# A nanobody against a putative transcriptional regulator from Marinitoga

The site on this Marinitoga putative transcriptional regulator poses a problem of mixed chemistry. A loop near the C-terminus offers hydrophobic side chains and exposed backbone, while the neighbouring helices and strands carry charges of both signs. A nanobody has to cover the greasy parts without stranding the polar ones.

Target sequence: MLEELMKILADKTRLRILNLLFYRPHCVCELTKILDLPQSTVSRHISKMRLIGIIMPKKMGTLTKYSINDKIANKFIFFNYLKHDLFNEYSEDIERSKEYVVLDNNCNL

Starting nanobody: QLQLVESGGGLVQAGGSMRLSCAASRNVDIFAAGWHRQAPGKQRELVAKIARDRTNYADSVKGRFTISRDNTKNTVYLQMNSLKVEDTAVYYCAAIDRSDDPIYWGQGTQVTVSS

Co-folded model of the target and the binder:
């Protein structure tokens, strides 16, 4: 578990996604806009993170939001420090998260 | 859980103005809020949205409607000017809390614009 988790964390895009999901739940369209990346790229990283179980999907009508899986995040004490360091490293992503918010069941930003 | 209560709807003549209010049931920091409307026989559509300092409007209402909020009152407003018969709809307030997954909805308020 720990080794596979570290392999998942060894990617800048996945660290930026993780930071955003520590901040609040997000759908893929919010993530693509905030990260300024193609949706196919974001979806691929989400699939990898979902496979190992660090994030969890929740369907909201036609919209899927992702959140941190607290069972996994609480299993490893280092996540408390990582959360703090990611927030500081990728603070611009957090500022964009405050502005690009989907407020319906469609990806309207 | 968050409850949203709309007020200010009713009957108004075309060309008139009306202000809708949406108050949260408890003292919360509303992360993002907006107004949707549903006209008879149509799908619900986003009319206006505010998140931080960013506002967005449907093309059909730009220049006529203004969304604003008063954080001290946990209230979101929709100022509607130069109303048209086409603006007749049930208007729904929507909001999210930062740490909450669901969008919270009000019960809706009827706006009727007569010619």
């Amino acid at each position: 578990m720990l080794e596979e988790l570290m392999k998942i964390l060894a990617d800048k895009t996945r660290l930026r996604i993780l930071n955003l999901l520590f901040y609040r739940p997000h759908c893929v369209c919010e993530l693509t806009k905030i990260l300024d990346l193609p949706q196919s790229t974001v979806s691929r990283h989400i699939s990898k993170m979902r496979l190992i179980g660090i994030i969890m999907p929740k369907k909201m009508g036609t919209l899927t939001k992702y959140s941190i899986n607290d069972k996994i995040a609480n299993k490893f004490i280092f996540f408390n420090y990582l959360k703090h360091d990611l927030f500081n490293e990728y603070s611009e992503d957090i500022e964009r998260s405050k502005e690009y918010v989907v407020l319906d069941n469609n990806c309207n930003l | 859980q968050l409850q949203l209560v709309e007020s200010g709807g009713g009957l108004v003549q075309a060309g008139g103005s009306m202000r809708l209010s949406c108050a949260a049931s408890r003292n919360v920091d509303i992360f993002a809020a907006g107004w949707h409307r549903q006209a008879p026989g149509k799908q619900r559509e986003l009319v206006a949205k505010i998140a931080r300092d960013r506002t967005n409007y449907a093309d059909s209402v730009k220049g006529r409607f203004t969304i604003s909020r008063d954080n001290t009152k946990n209230t979101v407003y929709l100022q509607m000017n130069s109303l048209k018969v086409e603006d007749t709809a049930v208007y729904y307030c929507a909001a999210i809390d930062r740490s909450d997954d669901p969008i919270y909805w009000g019960q809706g308020t009827q706006v009727t614009v007569s010619s």

All structures here, and every gain or loss in binding, are computed rather than measured. Numbering is sequential along each chain and follows no antibody scheme. Each variant is made from the best design so far, the baseline, and compared with it.

## 1. F31R and R52K

Carrying F31R and R52K, the modelled complex appears far less stable than the baseline. The binder's Phe31, in CDR1, lies against the target's Tyr23, Arg24, Lys98 and Val101, while Arg52 in CDR2 forms a salt bridge with target Glu95. The variant has no reliable placement. Arginine at 31 would bring positive charge to an already basic patch, though either swap could be responsible.

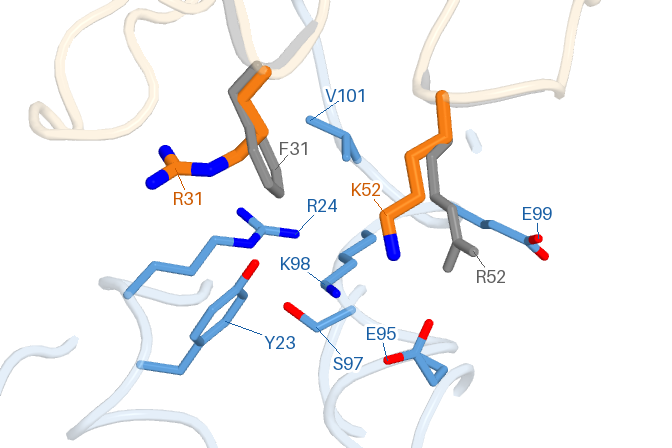
F31R and R52K laid onto the baseline pose, with old side chains gray, new ones orange and target residues, including Tyr23, Arg24 and Glu95, blue. Throughout, dashed lines are the polar contacts of just the one model drawn; a bond that most other predictions lack is treated as absent in the text.

## 2. A32L and R98H

Introducing A32L and R98H sharply decreases predicted affinity. In the baseline, binder Ala32 sits against target Val101, and Arg98 in CDR3 rests on target Tyr23. No convincing complex emerges after the swaps. Leucine may be too large for the alanine's space, but its effect cannot be separated from the histidine's.

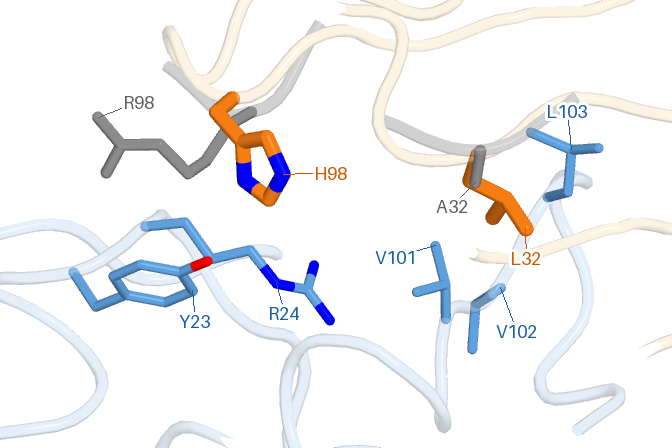
A32L and R98H superimposed on the baseline pose, near target Tyr23, Val101 and Leu103.

## 3. K49W and I103M

If K49W and I103M are made, the nanobody is expected to bind much worse. Its Lys49, in CDR2, hydrogen-bonds to the backbone of target Val101 and Asn108, and its Ile103, in CDR3, meets target Leu103 and Asp104. The variant's position is uncertain. A rigid indole probably cannot stand in for a flexible amine that reaches between backbone carbonyls.

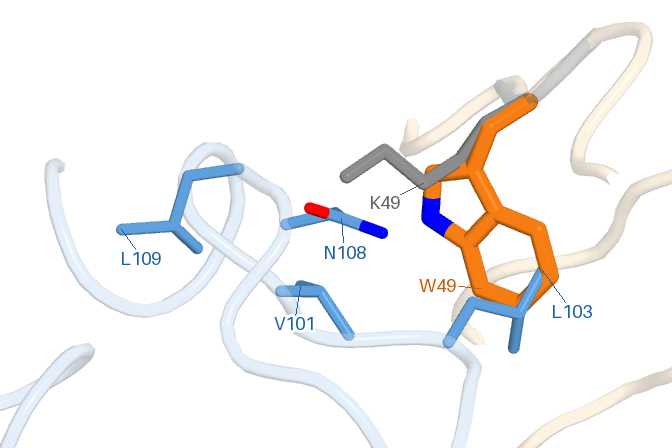
K49W overlaid on the baseline pose, with target Val101, Leu103, Asn108 and Leu109.

## 4. F31Y and I96V

The F31Y and I96V variant shows greatly reduced predicted binding. Both swaps look mild: the binder's ring beside target Tyr23 gains a hydroxyl, and Ile96 in CDR3, which covers target Val101 and Leu103, loses a carbon. Yet the model finds no dependable arrangement, suggesting that at least one position needs a close fit.

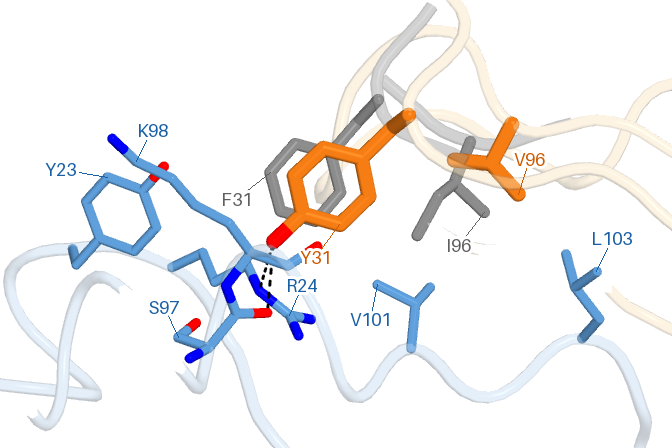
F31Y and I96V with target Tyr23, Arg24, Val101 and Leu103.

## 5. R54S and D101F

With R54S and D101F, the computed complex appears more stable, and this becomes the baseline. In CDR2, Ser54 keeps the arginine's contact with target Glu99 but lets go of Tyr100. In CDR3, Phe101 gives up the aspartate's salt bridge to target Lys58, stays on Pro25 and reaches Arg24.

Elsewhere, framework His36 gains a hydrogen bond to target Asp104, while binder Ala94, Arg98 and Ile103 lose their packing against target Leu103, Tyr23 and Asp104, respectively. An aromatic ring against proline is often favorable, but neither swap can take the credit alone.

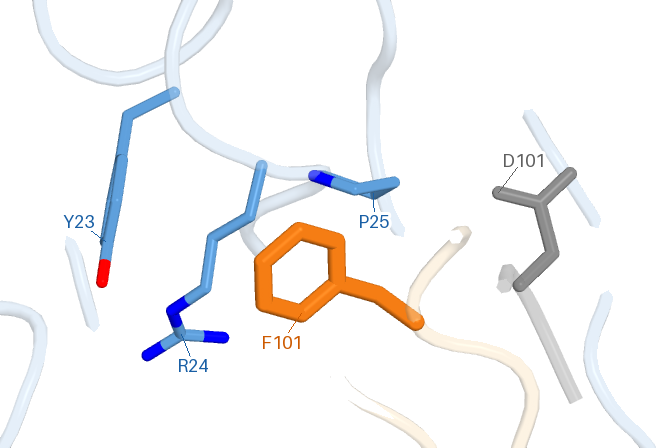
D101F beside target Tyr23, Arg24 and Pro25, with the old binder laid onto the new pose.

## 6. F31L and F101Y

Putting F31L and F101Y into the binder lowers its predicted affinity. Leu31 still meets target Arg24 and Val101 but no longer reaches Tyr23 or Lys98. Binder Tyr101 leaves target Arg24 and lies across Pro25, Lys58, Met60 and Lys65. The binder's Ala94 and Arg98 regain packing, and its His36 loses the hydrogen bond. Perhaps the added contacts cannot make up for the broad aromatic face lost at 31.

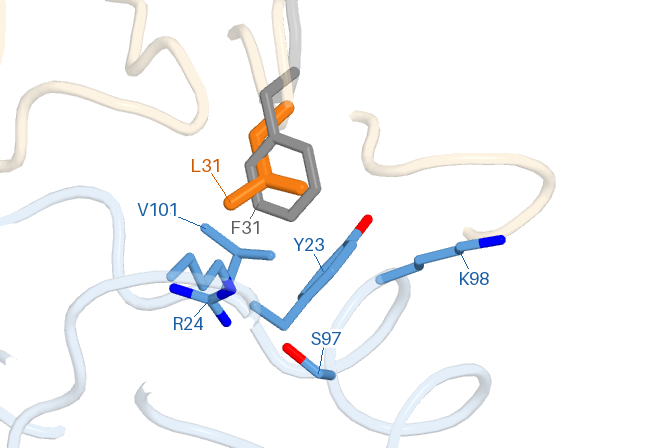
F31L among target Tyr23, Arg24, Lys98 and Val101.

## 7. K49L and R52Y

Making K49L and R52Y is predicted to leave binding much worse. The variant cannot be placed with confidence, so only the old contacts guide us. Leucine cannot donate the lysine's hydrogen bonds to the target backbone, and tyrosine cannot replace the arginine's salt bridge to target Glu95. Either loss might suffice.

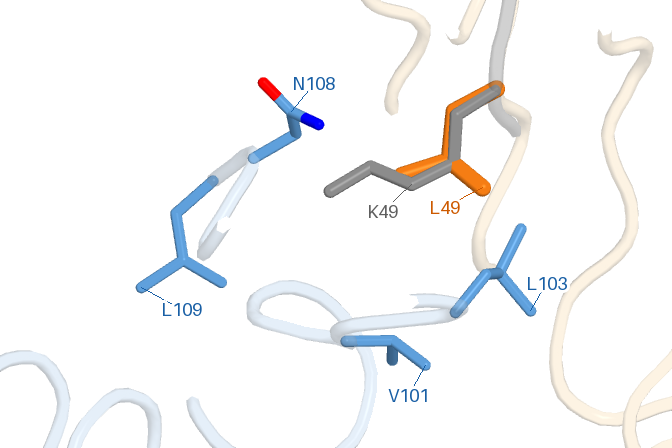
K49L set onto the baseline pose, near target Val101, Leu103 and Asn108.

## 8. S54R and I96V

The S54R and I96V variant binds far more weakly in the model. Arg54 adds a salt bridge to target Glu99, and binder Lys49 picks up target Leu109. However, Val96 only grazes target Leu103, where isoleucine packs properly, and binder His36 loses its hydrogen bond. Since I96V also appears in variant 4, I suspect the shortened side chain, although it is never tested alone.

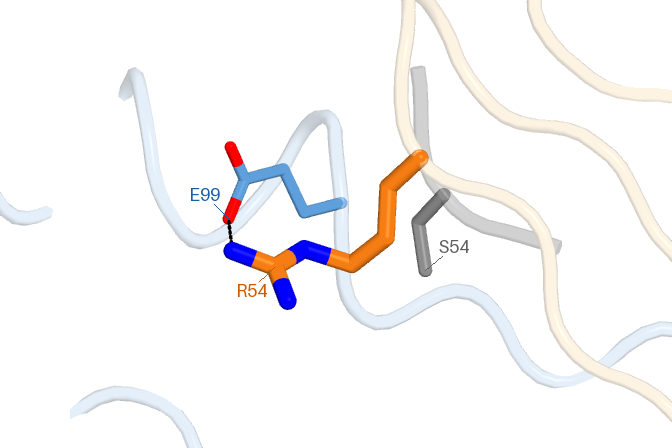
S54R next to target Glu99.

## 9. A51V and R52Y

Carrying A51V and R52Y, the complex is computed to be far less stable than the baseline. Ala51 in CDR2 nestles against target Glu99 and Val101, where a branched side chain could crowd it. Tyrosine at 52 again removes the charge that pairs with target Glu95. With no trustworthy model of the new contacts, both explanations stay open.

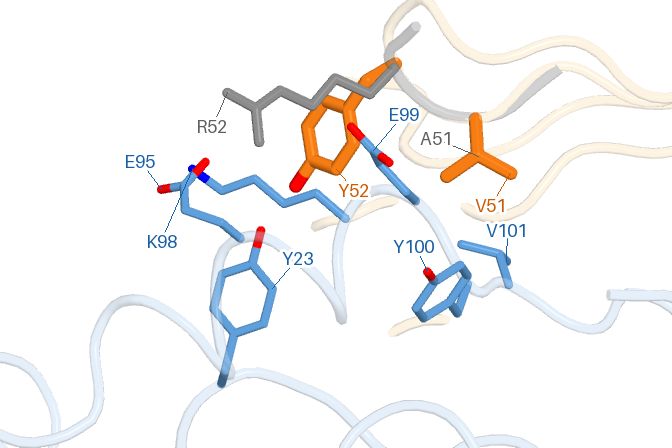
A51V and R52Y laid onto the baseline pose, with target Glu95, Lys98, Glu99 and Val101.

## 10. R52L and I96M

Introducing R52L and I96M causes a large drop in expected affinity. No clear binding mode remains. Leucine could mimic the aliphatic stem of binder Arg52, which runs along target Lys98 and Glu99, but offers Glu95 no charge. Methionine may also cover target Leu103 less snugly than the stiffer isoleucine.

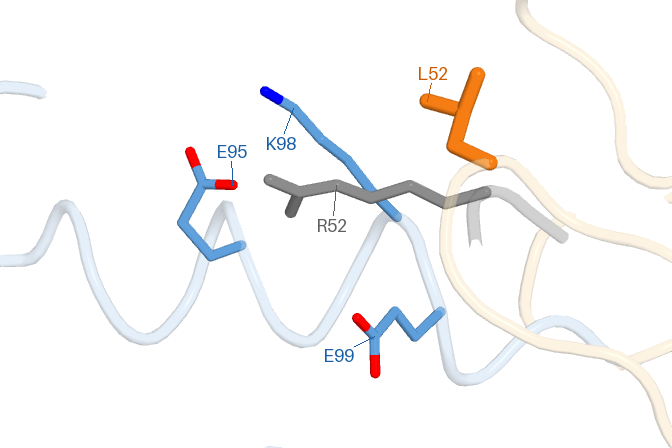
R52L superimposed on the baseline pose, beside target Glu95, Lys98 and Glu99.

## 11. A94S and P102N

If A94S and P102N are made, the nanobody is predicted to bind better, and both CDR3 swaps are carried forward. Ser94 brushes target Leu103, whereas the alanine has no consistent partner. Asn102 trades the proline's glancing contact with target Met60 for an equally faint one with Lys58. Binder His36 loses its hydrogen bond to target Asp104. These contacts do not explain the gain.

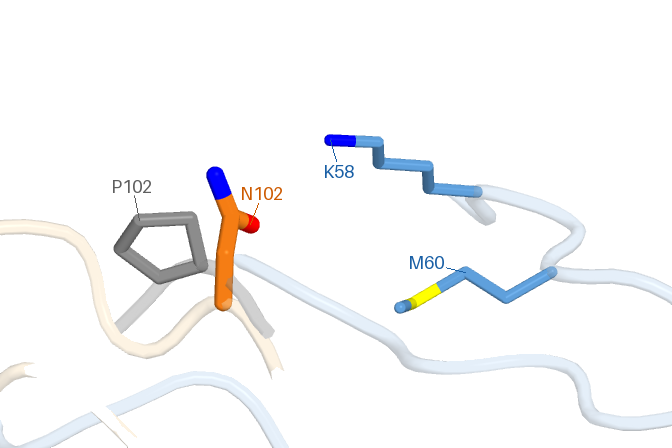
P102N near target Lys58 and Met60.

## 12. F101D and I103L

The F101D and I103L variant shows improved predicted binding and becomes the baseline. Binder position 101 returns to aspartate, keeping target Pro25 and releasing Arg24. Where binder Ile103 rests on target Leu103, the new leucine meets target Leu63 and makes a main-chain to main-chain hydrogen bond with Met60.

Framework Leu46 now reaches target Leu109, binder Arg98 hydrogen-bonds to the backbone of target Tyr23, and binder Phe31 loses target Lys98. The benefit may come from CDR3 settling differently, rather than from either side chain alone.

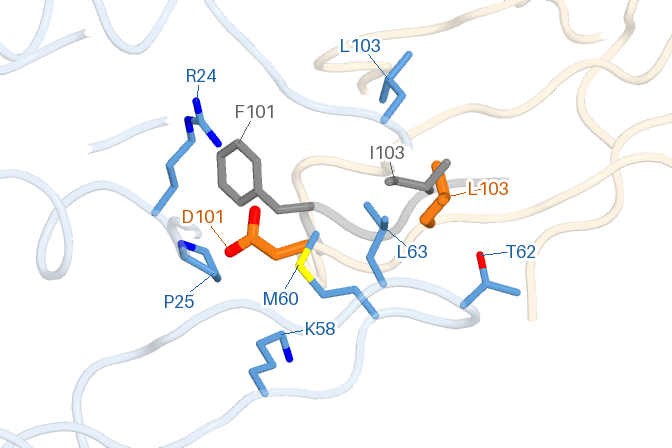
F101D and I103L with target Arg24, Pro25, Met60, Leu63 and Leu103.

## 13. R52S and A58I

With R52S and A58I, the modelled complex looks much less stable than the baseline. The nanobody adopts a different pose, with Ser52 hydrogen-bonding to target Met1 and Glu4 instead of engaging Glu95. Ile58 in CDR2 lacks even the alanine's light touch on target Leu109. Losing the arginine seems the likelier cause, given how little the alanine contacts.

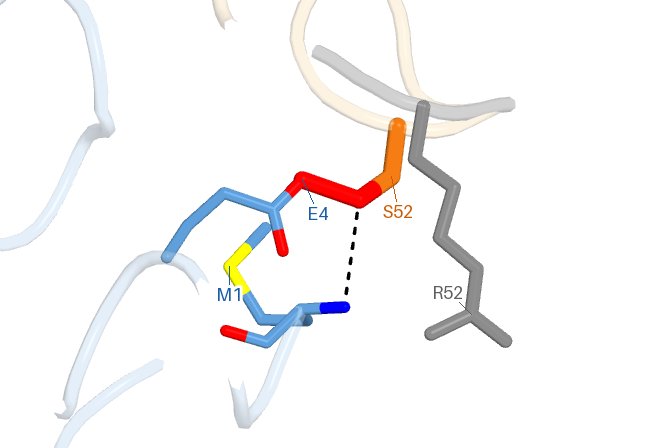
R52S by target Met1 and Glu4, with the old binder laid onto the new pose.

## 14. S54R and R98Y

Bringing S54R and R98Y into the binder greatly decreases its computed affinity. In the baseline, Ser54 touches target Glu99 and Arg98 bonds to the backbone of target Tyr23. The variant has no well-defined position. Tyrosine may not reproduce that bond, and the larger residue at 54 could add to the cost.

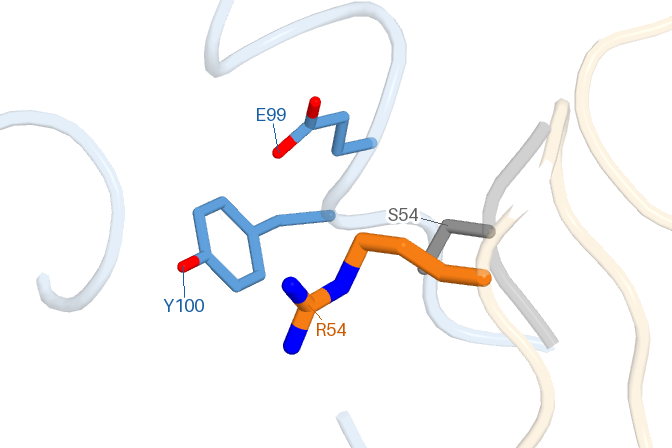
S54R alongside target Glu99 and Tyr100.

## 15. A51H and S54T

Once A51H and S54T are made, binding is expected to be far worse. Binder Ala51 and Ser54 both sit against target Glu99, but neither replacement holds a lasting contact. The pose shifts, taking binder Phe31 off target Tyr23 and breaking the salt bridge from binder Arg52. Extra bulk plausibly levers CDR2 away from the surface.

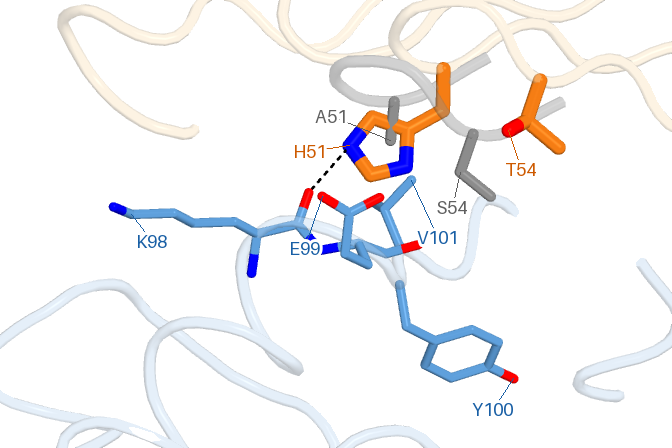
A51H and S54T with target Lys98, Glu99, Tyr100 and Val101.

## 16. Y57M and R98L

The Y57M and R98L variant shows a steep fall in predicted binding. Its placement is unresolved. Tyr57 in CDR2 only skims target Leu109, so suspicion falls on leucine's inability to make the arginine's hydrogen bond to target Tyr23. A structural role for the binder's tyrosine remains possible.

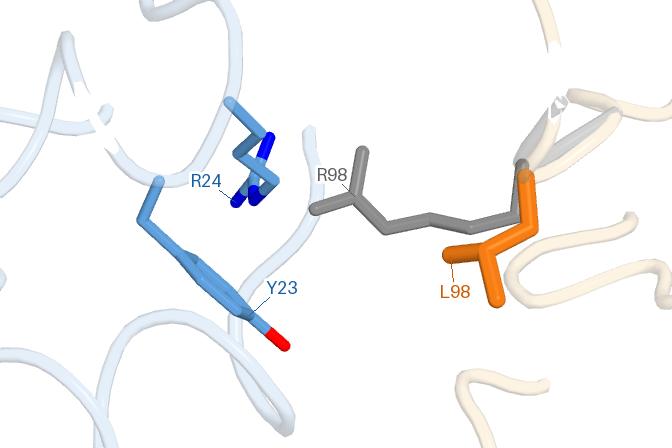
R98L overlaid on the baseline pose, near target Tyr23 and Arg24.

## 17. R52Y and T55I

Carrying R52Y and T55I, the predicted complex appears far less stable than the baseline. The model again offers no reliable orientation. Thr55 in CDR2 has no regular target contact to lose, which points toward the missing salt bridge between binder Arg52 and target Glu95.

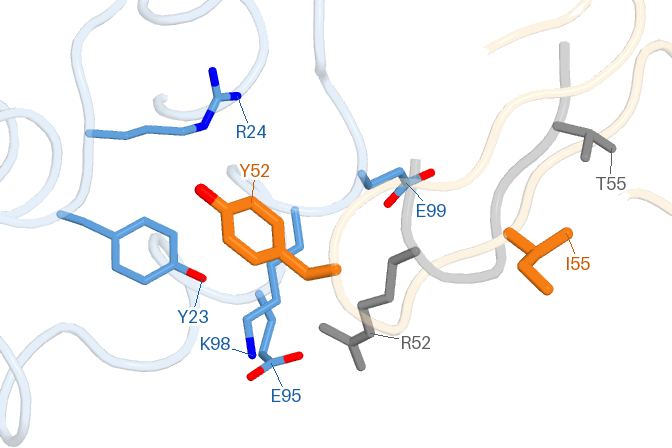
R52Y and T55I set onto the baseline pose, with target Glu95, Lys98 and Glu99.

## 18. F31R and N102E

Introducing F31R and N102E strongly reduces modelled affinity. Glu102 turns the asparagine's faint contact with target Lys58 into a salt bridge. Arg31, however, loses target Tyr23 and Val101 and sits against the like charge of Arg24. Binder Ala32 gains target Leu103, but the binder's Arg98 loses its hydrogen bond and its Leu103 leaves target Leu63. Repulsion and lost packing probably outweigh the new ion pair.

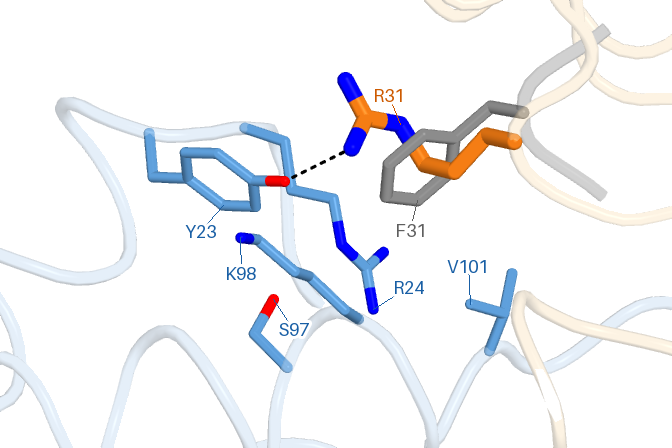
F31R among target Tyr23, Arg24, Lys98 and Val101.

## What this target wants

The best design is variant 12, which differs from the start by R54S, A94S, P102N and I103L. It is predicted to bind far better than the start, with a confidently modelled interface.

Final nanobody: QLQLVESGGGLVQAGGSMRLSCAASRNVDIFAAGWHRQAPGKQRELVAKIARDSTNYADSVKGRFTISRDNTKNTVYLQMNSLKVEDTAVYYCSAIDRSDDNLYWGQGTQVTVSS

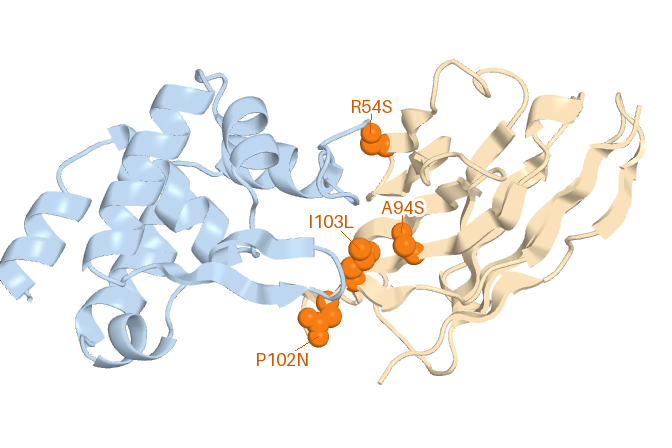
The final complex, with the target pale blue, the binder pale orange and side chains that differ from the start as orange spheres.

The predictions favor a hydrophobic centre: binder Phe31 across target Tyr23, Arg24 and Val101, binder Ile96 on target Met60 and Leu103, and framework Leu46 on target Leu103 and Leu109. Leucine at binder position 103 extends this to target Leu63 while its backbone pairs with Met60.

Around that centre they favor long, basic side chains with specific partners. Binder Arg52 pairs with target Glu95, Lys49 bonds to the target backbone at Val101 and Leu109, and Arg98 does so at Tyr23. Framework Trp105 adds a hydrogen bond to target Thr62. Small residues seem to suit binder positions 32, 51 and 54.

The predictions argue against positive charge at binder position 31, extra bulk at 32 or 51, and replacing Phe31, Lys49, Arg52, Ile96 or Arg98. A new salt bridge does not rescue the variants that also lose central packing. Because every swap comes paired with another, these preferences for single positions remain inferences.